The target is a DUF3168 domain-containing protein.

Target sequence: MSIRESIANNLVDTLQAVITPVNIKYVTREPFDFAKLSSAQFPAILVRSAGEDREDSSIGGSITQRMATINYDLICYVKGSVIDTARNNIIAAIEDGLDVDRSRGGFALDTQITQVEIDEGSIDPVGGVIITVRVLYQYNRGAT

Starting binder: SIIERIREIARRADEVAESEDAEGVYRYLEDAVEEIERLEEEADLTEEVLYAFRAAKNELYYLLFKAGREMRRQRRRRQ

Folding the sequences together gives this model.
């Protein structure tokens, strides 16, 4: 199993376990149609890889190791009587959930939220949030 | 094939999304979502076809979120 696969699995498991301030009900890496989910499946999150940058051996002085930065988009769908509150709650839930262990179960060096984008009503009455997460990890050249 | 039509809608959306006219992109994407939904209503939904719709809709909504943000940024600069 690649480090990249382990990080993705950790993200899903971490988010699925979040119960405060909102219980995250459905987390997957597979695309889904939010319009066909039941209300019981909200909040729902699609964990989507958004690209990876790799750097050669100069970091840390070792030529056998490479650094990689993976960007993930967390595409979040929420419901609530006050939709802006629902958006804020999922943002807080994800921030707190990911911050418990920034190492992604030991597979990464760090996890950072780098961007939060909110939907401006394009999918009403469902609220949307995209959270960009950057994960930094290290691997041995040729050993993946 | 229906999968080719689905993928073509998403491919055109990706190309259009590179335009600097964020409001034009946003409206195109709204139309693309409507087109894909109409196609879904007439399609024979095998497992493979269903996956293609889910993937395309996911891409269209992702682009729609990005275009909406850029449209708002462009509007603020005009004020």

Every structure here, and every gain, loss or tie in affinity, was computed rather than measured.

## Mutant 1: position 57

Lys57→Tyr, in the binder's third helix, made predicted affinity fall sharply. The lysine had formed a salt bridge with target Asp33, despite lying near the target's positive Lys36. The mutant could not be placed reliably on the target, perhaps because a bulky, neutral ring cannot replace that charge pair.

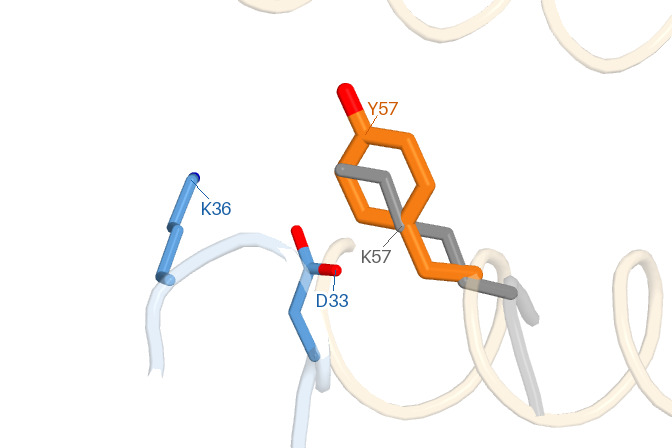
Lys57→Tyr beside target Asp33 and Lys36, with the old side chain gray, the new one orange and target residues blue. Only one of the repeated predictions is pictured each time, with dashes for its possible hydrogen bonds; the text counts only contacts that most of the models share.

## Mutant 2: positions 57, 58, 64 and 65

With Lys57→Leu, Asn58→Glu, Leu64→Asn and Phe65→Met, the binder scored far below the starting design. Besides the lysine's salt bridge, these substitutions disturbed Asn58 against target Pro31 and Leu46, Leu64 against Ser122, and Phe65 against Asp119, Ile123, Gly128 and Ile130. No dependable complex emerged, and no single substitution could be blamed.

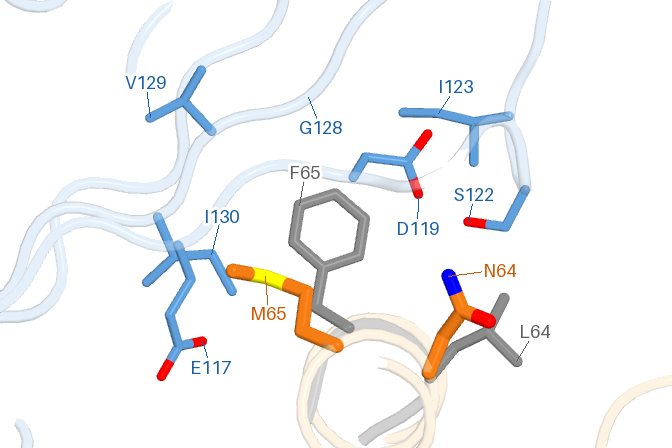
Phe65→Met and Leu64→Asn laid onto the earlier pose, near target Asp119, Ser122, Ile123 and Ile130.

## Mutant 3: position 64

Leu64→Tyr left predicted affinity about level, and was not kept. The leucine had rested against target Ser122, whereas the tyrosine only grazed Ser122 and Ile123. This loop apparently accommodated a larger side chain without rewarding it.

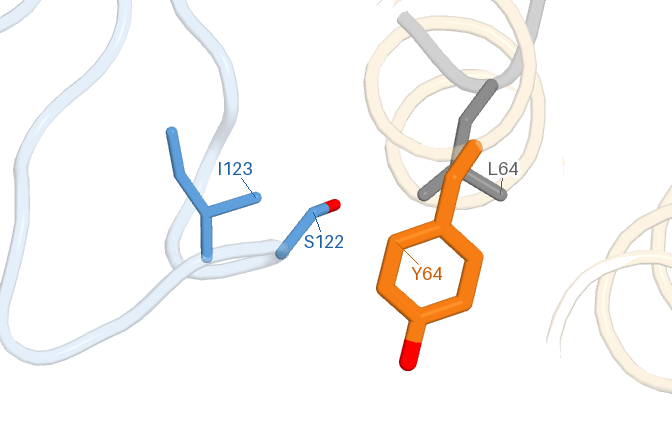
Leu64→Tyr beside target Ser122 and Ile123.

## Mutant 4: positions 40, 54, 55 and 59

Predicted affinity dropped steeply with Glu40→Asp, Arg54→Phe, Ala55→Val and Glu59→Gly. Glu40, in the second helix, had paired with target Lys36, and Glu59 with Arg48; Arg54 had covered Pro31 and Phe32, while Ala55 skimmed Pro31. The mutant's placement was uncertain. Shortening one acid and removing another may have cost both salt bridges, and glycine also tends to destabilize helices.

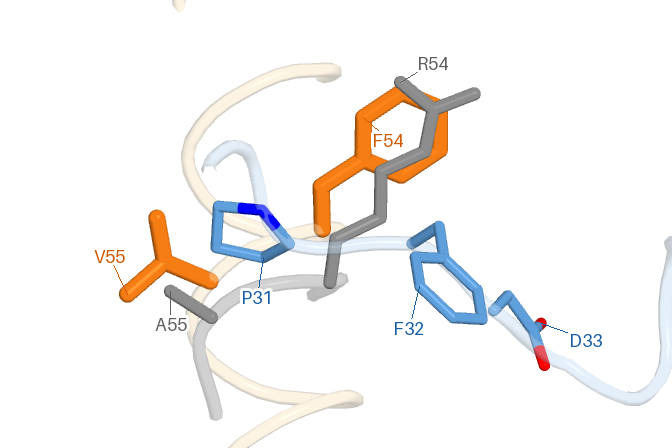
Arg54→Phe and Ala55→Val near target Pro31, Phe32 and Asp33.

## Mutant 5: positions 51 and 55

Tyr51→Lys with Ala55→Leu scored below the starting design. The tyrosine had hydrogen-bonded to target Glu30 and lain against Pro31, a natural partner for an aromatic ring. Losing that ring or adding bulk at position 55 could have hurt, but the modelled complex was too uncertain to tell.

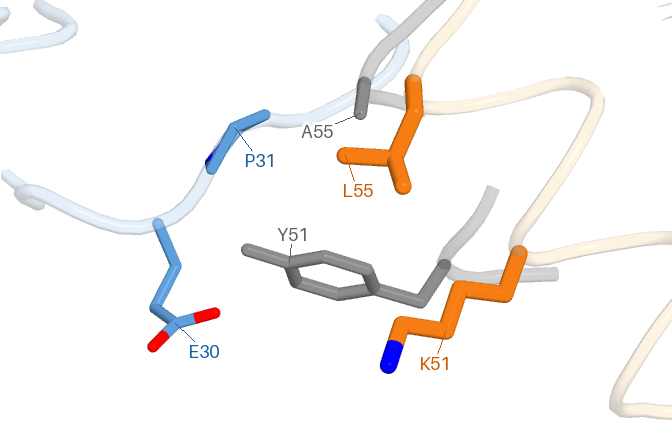
Tyr51→Lys and Ala55→Leu beside target Glu30 and Pro31.

## Mutant 6: positions 54 and 65

Combining Arg54→Met and Phe65→Trp gave much lower predicted affinity. No trustworthy binding geometry was found. Tryptophan may have been too large for the phenylalanine's site by target Gly128 and Ile130, although replacing the arginine over Pro31 and Phe32 could also have contributed.

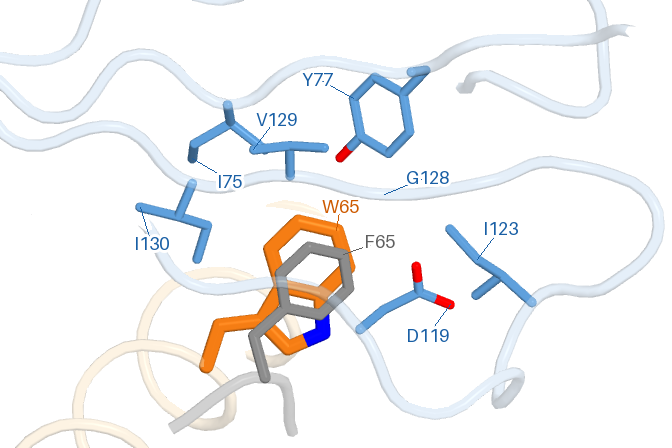
Phe65→Trp among target residues including Asp119, Ile123, Gly128 and Ile130.

## Mutant 7: positions 55 and 62

After Ala55→Ile and Tyr62→Ser, predicted affinity fell. The isoleucine made fuller contact with target Pro31, and binder Asn58 gained a hydrogen bond to Tyr77. Tyr62, however, had lain across target Arg48 and Ile130 and hydrogen-bonded to Asp73, while serine offered only a hydrogen bond to Arg48. Binder Lys66 also lost its salt bridge to Glu117. Uncovering this part of the target's sheet plausibly outweighed the gains.

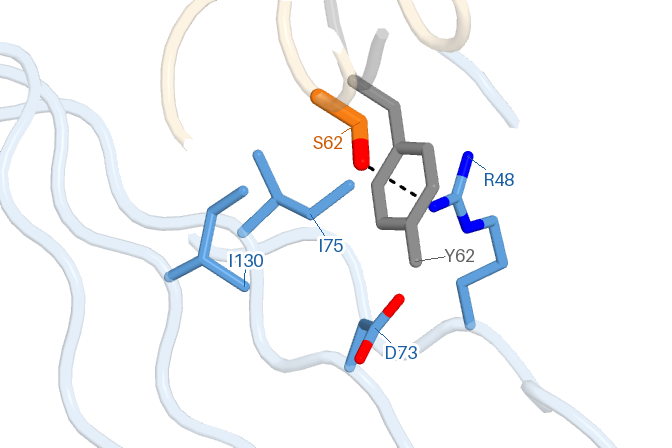
Tyr62→Ser with target Arg48, Asp73, Ile75 and Ile130.

## Mutant 8: position 64

Leu64→Asn alone raised predicted affinity greatly, making this the best design so far. The asparagine only brushed target Ser122, so its own contacts did not explain the gain. Elsewhere, binder Asn58 acquired a hydrogen bond to Arg48, and binder Tyr61 traded Phe34 for Ile75 and Tyr77, suggesting that the helix had settled differently.

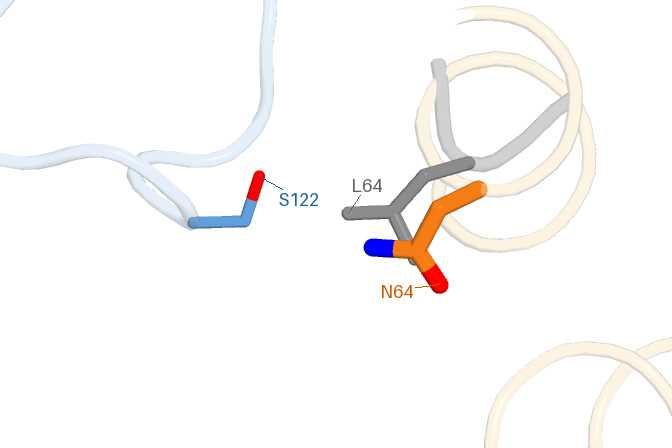
Leu64→Asn next to target Ser122.

## Mutant 9: positions 65 and 69

Phe65→Ile with Arg69→His scored above the best design so far, and both were carried forward. The phenylalanine had spread over target Glu117, Ile118, Asp119, Val129 and Ile130; the more compact isoleucine sat against Asp119, Gly128 and Ile130. Histidine gave up the arginine's salt bridge with Glu117 but stayed against that residue and hydrogen-bonded to the Ile118 backbone.

Binder Tyr26 gained contact with Glu120 and a hydrogen bond to the Ser122 backbone. Binder Asn58 returned to Pro31, and the contacts newly made by Asn58 and Tyr61 in mutant 8 disappeared. A closer fit along the target's strand may have helped, though neither substitution was tested alone.

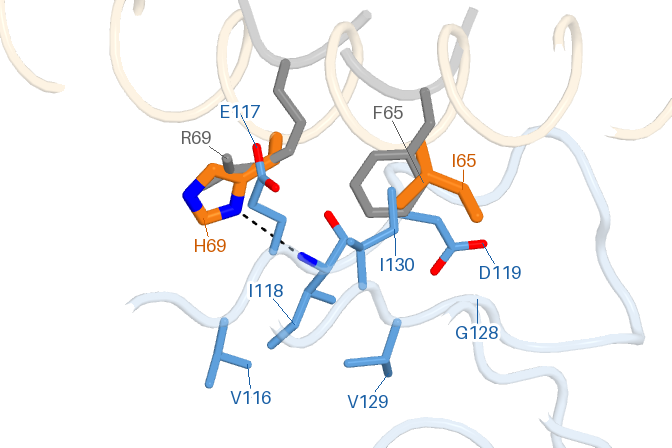
Phe65→Ile and Arg69→His near target Glu117, Ile118, Asp119, Gly128 and Ile130.

## Mutant 10: positions 30, 31, 64 and 72

Predicted affinity rose with the binder substitutions Glu30→Lys, Asp31→Gly, Asn64→Leu and Arg72→Phe, and all were kept. In the second helix, position 30 still only grazed target Ser122, and position 31 made no lasting contact. Asn64 had by now been hydrogen-bonding to Ser122; the restored leucine did so through its backbone and also leaned on Ile123, as did binder Ile65. Phe72 lay against Glu120, replacing the arginine's salt bridge there and its hydrogen bonds to the Ile118 and Asp119 backbone.

Binder Tyr26 lost its recent gains, and Tyr62 its packing against Asp73. Extra nonpolar contact, or less negative charge near an acidic loop, may have compensated. Leucine's return suggested that the benefit of Asn64 depended on its surroundings.

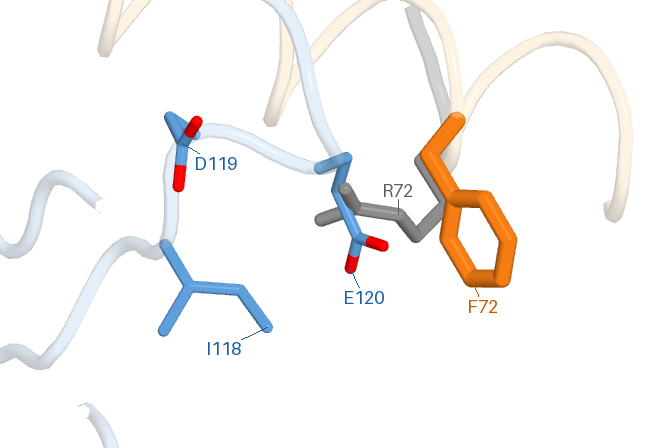
Arg72→Phe beside target Ile118, Asp119 and Glu120.

## Mutant 11: position 44

Asp44→Glu made no appreciable difference to predicted affinity and was dropped. Neither acid, in this binder loop, engaged the target consistently.

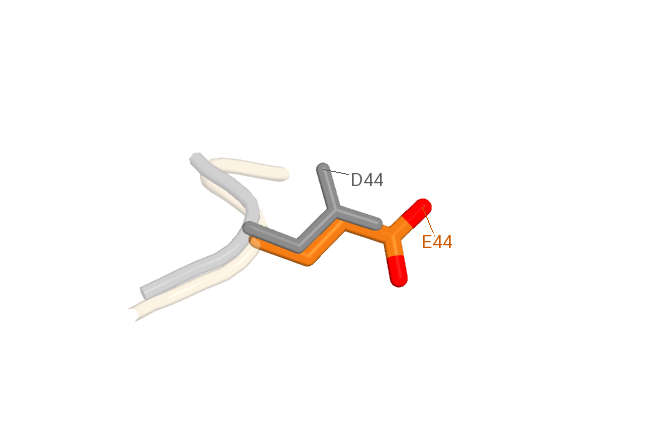
Asp44→Glu, with no target residue close enough to draw.

## Mutant 12: position 42

Glu42→Arg scored about even with the best design so far and was not retained. This second-helix position had no stable target partner before or after, probably why reversing its charge mattered little.

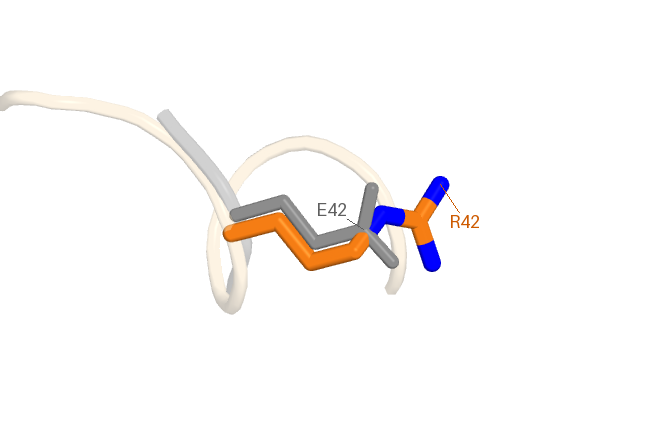
Glu42→Arg, with no target residue near enough to show.

## Mutant 13: position 2

With Ile2→Leu, predicted affinity held steady, and the isoleucine stayed. The substitution exchanged similar hydrophobic side chains in the first helix, away from the interface.

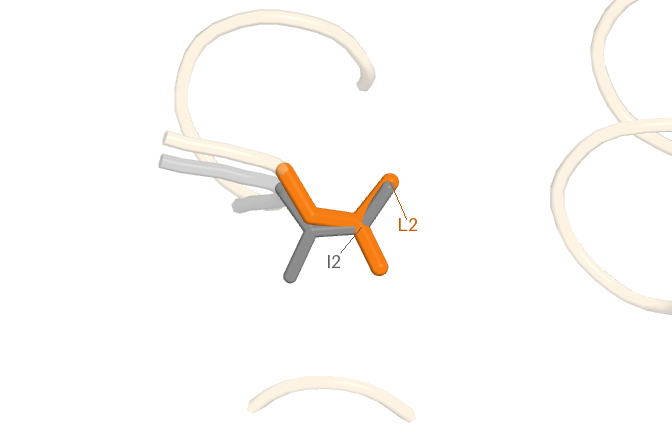
Ile2→Leu, with no target residue within drawing range.

## Mutant 14: position 54

Arg54→Tyr left predicted affinity essentially unchanged and was not adopted. Like the arginine, the tyrosine covered target Pro31 and Phe32. It also reached Asp33, while binder Tyr61 regained Tyr77. Positive charge thus seemed dispensable here, hinting that mutants 4 and 6 had suffered from their other substitutions.

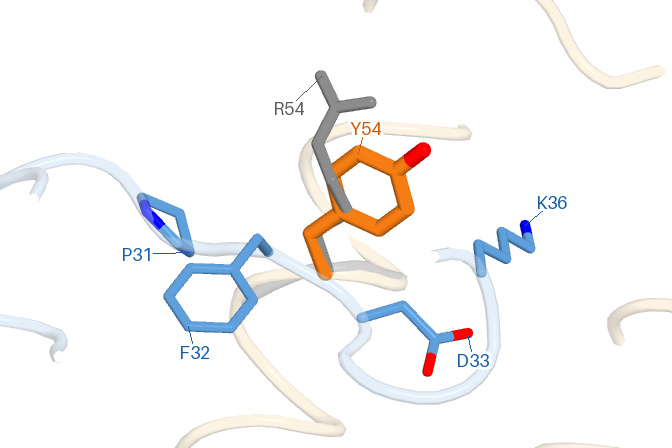
Arg54→Tyr with target Pro31, Phe32, Asp33 and Lys36.

## Mutant 15: positions 57, 58, 65 and 68

Lys57→His, Asn58→Phe, Ile65→Phe and Gly68→Tyr together scored far below the best design so far. The mutant had no convincing position on the target. Histidine, mostly neutral, would be a poor replacement in the salt bridge to target Asp33. The new rings might also have crowded Pro31, beside binder Asn58, or the Ile118 to Ser122 stretch that binder Gly68 had skimmed. Phe65 had been tolerated earlier, making it a weaker suspect.

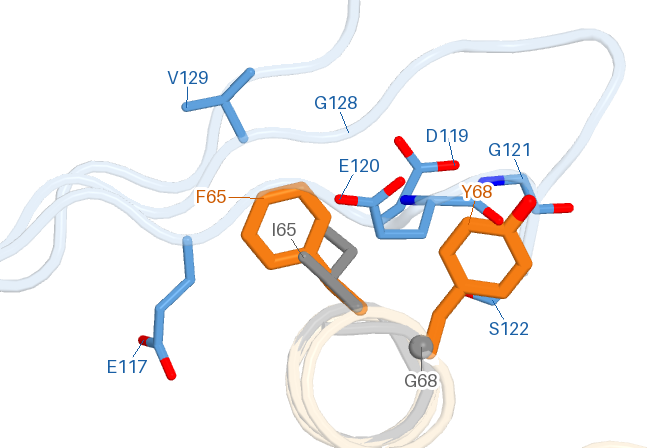
Ile65→Phe and Gly68→Tyr laid onto the earlier pose, near target Asp119, Glu120, Ser122 and Gly128.

## Mutant 16: positions 58, 59, 66 and 68

Asn58→Ile, Glu59→Tyr, Lys66→Leu and Gly68→Arg lowered predicted affinity drastically. They removed the charges pairing binder Glu59 with target Arg48 and binder Lys66 with Glu117, altered the contact with Pro31, and put a long side chain in the glycine's place. With no reliable complex to inspect, lost salt bridges and crowding both remained possible causes.

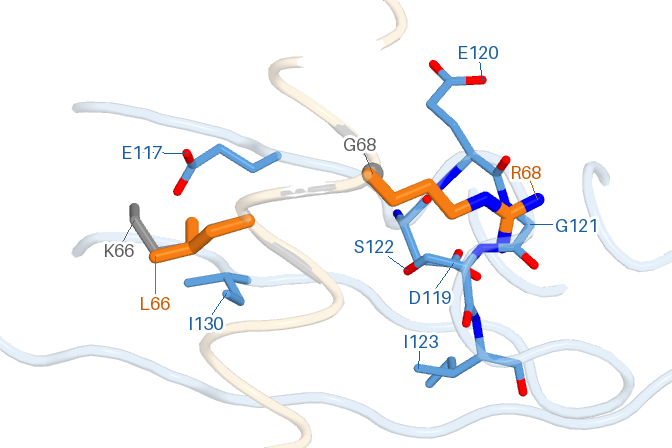
Gly68→Arg and Lys66→Leu laid onto the earlier pose, near target Glu117, Asp119, Glu120 and Ile130.

## The final design and the target's preferences

Mutant 10 was the best overall, with a confidently modelled interface and much higher predicted affinity than the start. It carried Glu30→Lys, Asp31→Gly, Phe65→Ile, Arg69→His and Arg72→Phe, with position 64 back to leucine.

Final binder: SIIERIREIARRADEVAESEDAEGVYRYLKGAVEEIERLEEEADLTEEVLYAFRAAKNELYYLLIKAGHEMFRQRRRRQ

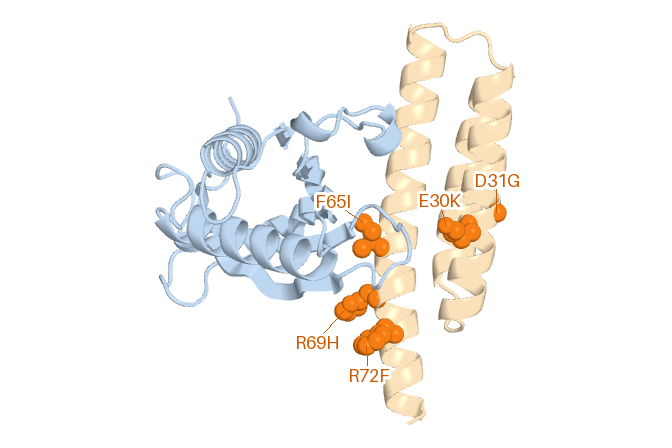
The final complex, with the target pale blue, the binder pale orange and side chains that differ from the start as orange spheres.

The predictions favored a third helix presenting a largely nonpolar center: Tyr61 against target Phe34 and Ile123, Tyr62 across Arg48, Ile75 and Ile130 with a hydrogen bond to Asp73, and a compact Ile65 by Gly128 and Ile130. At one end, binder Tyr51, Asn58 and either arginine or tyrosine at 54 covered target Pro31. At the other, His69 bonded to the Ile118 backbone and Phe72 lay against Glu120, though both arrived alongside other substitutions. Position 64 accepted leucine or asparagine, depending on context.

Around that center, the predictions favored keeping complementary charges: binder Lys57 for target Asp33, Glu40 for Lys36, Glu59 for Arg48 and Lys66 for Glu117, of which only Lys57 was tested alone. They argued against removing these pairs and, on the evidence of combined substitutions, against shrinking Tyr62, placing tryptophan at 65, or adding bulk at 55, 58 or 68. The substitutions tried away from the interface, at 2, 42 and 44, offered no predicted benefit.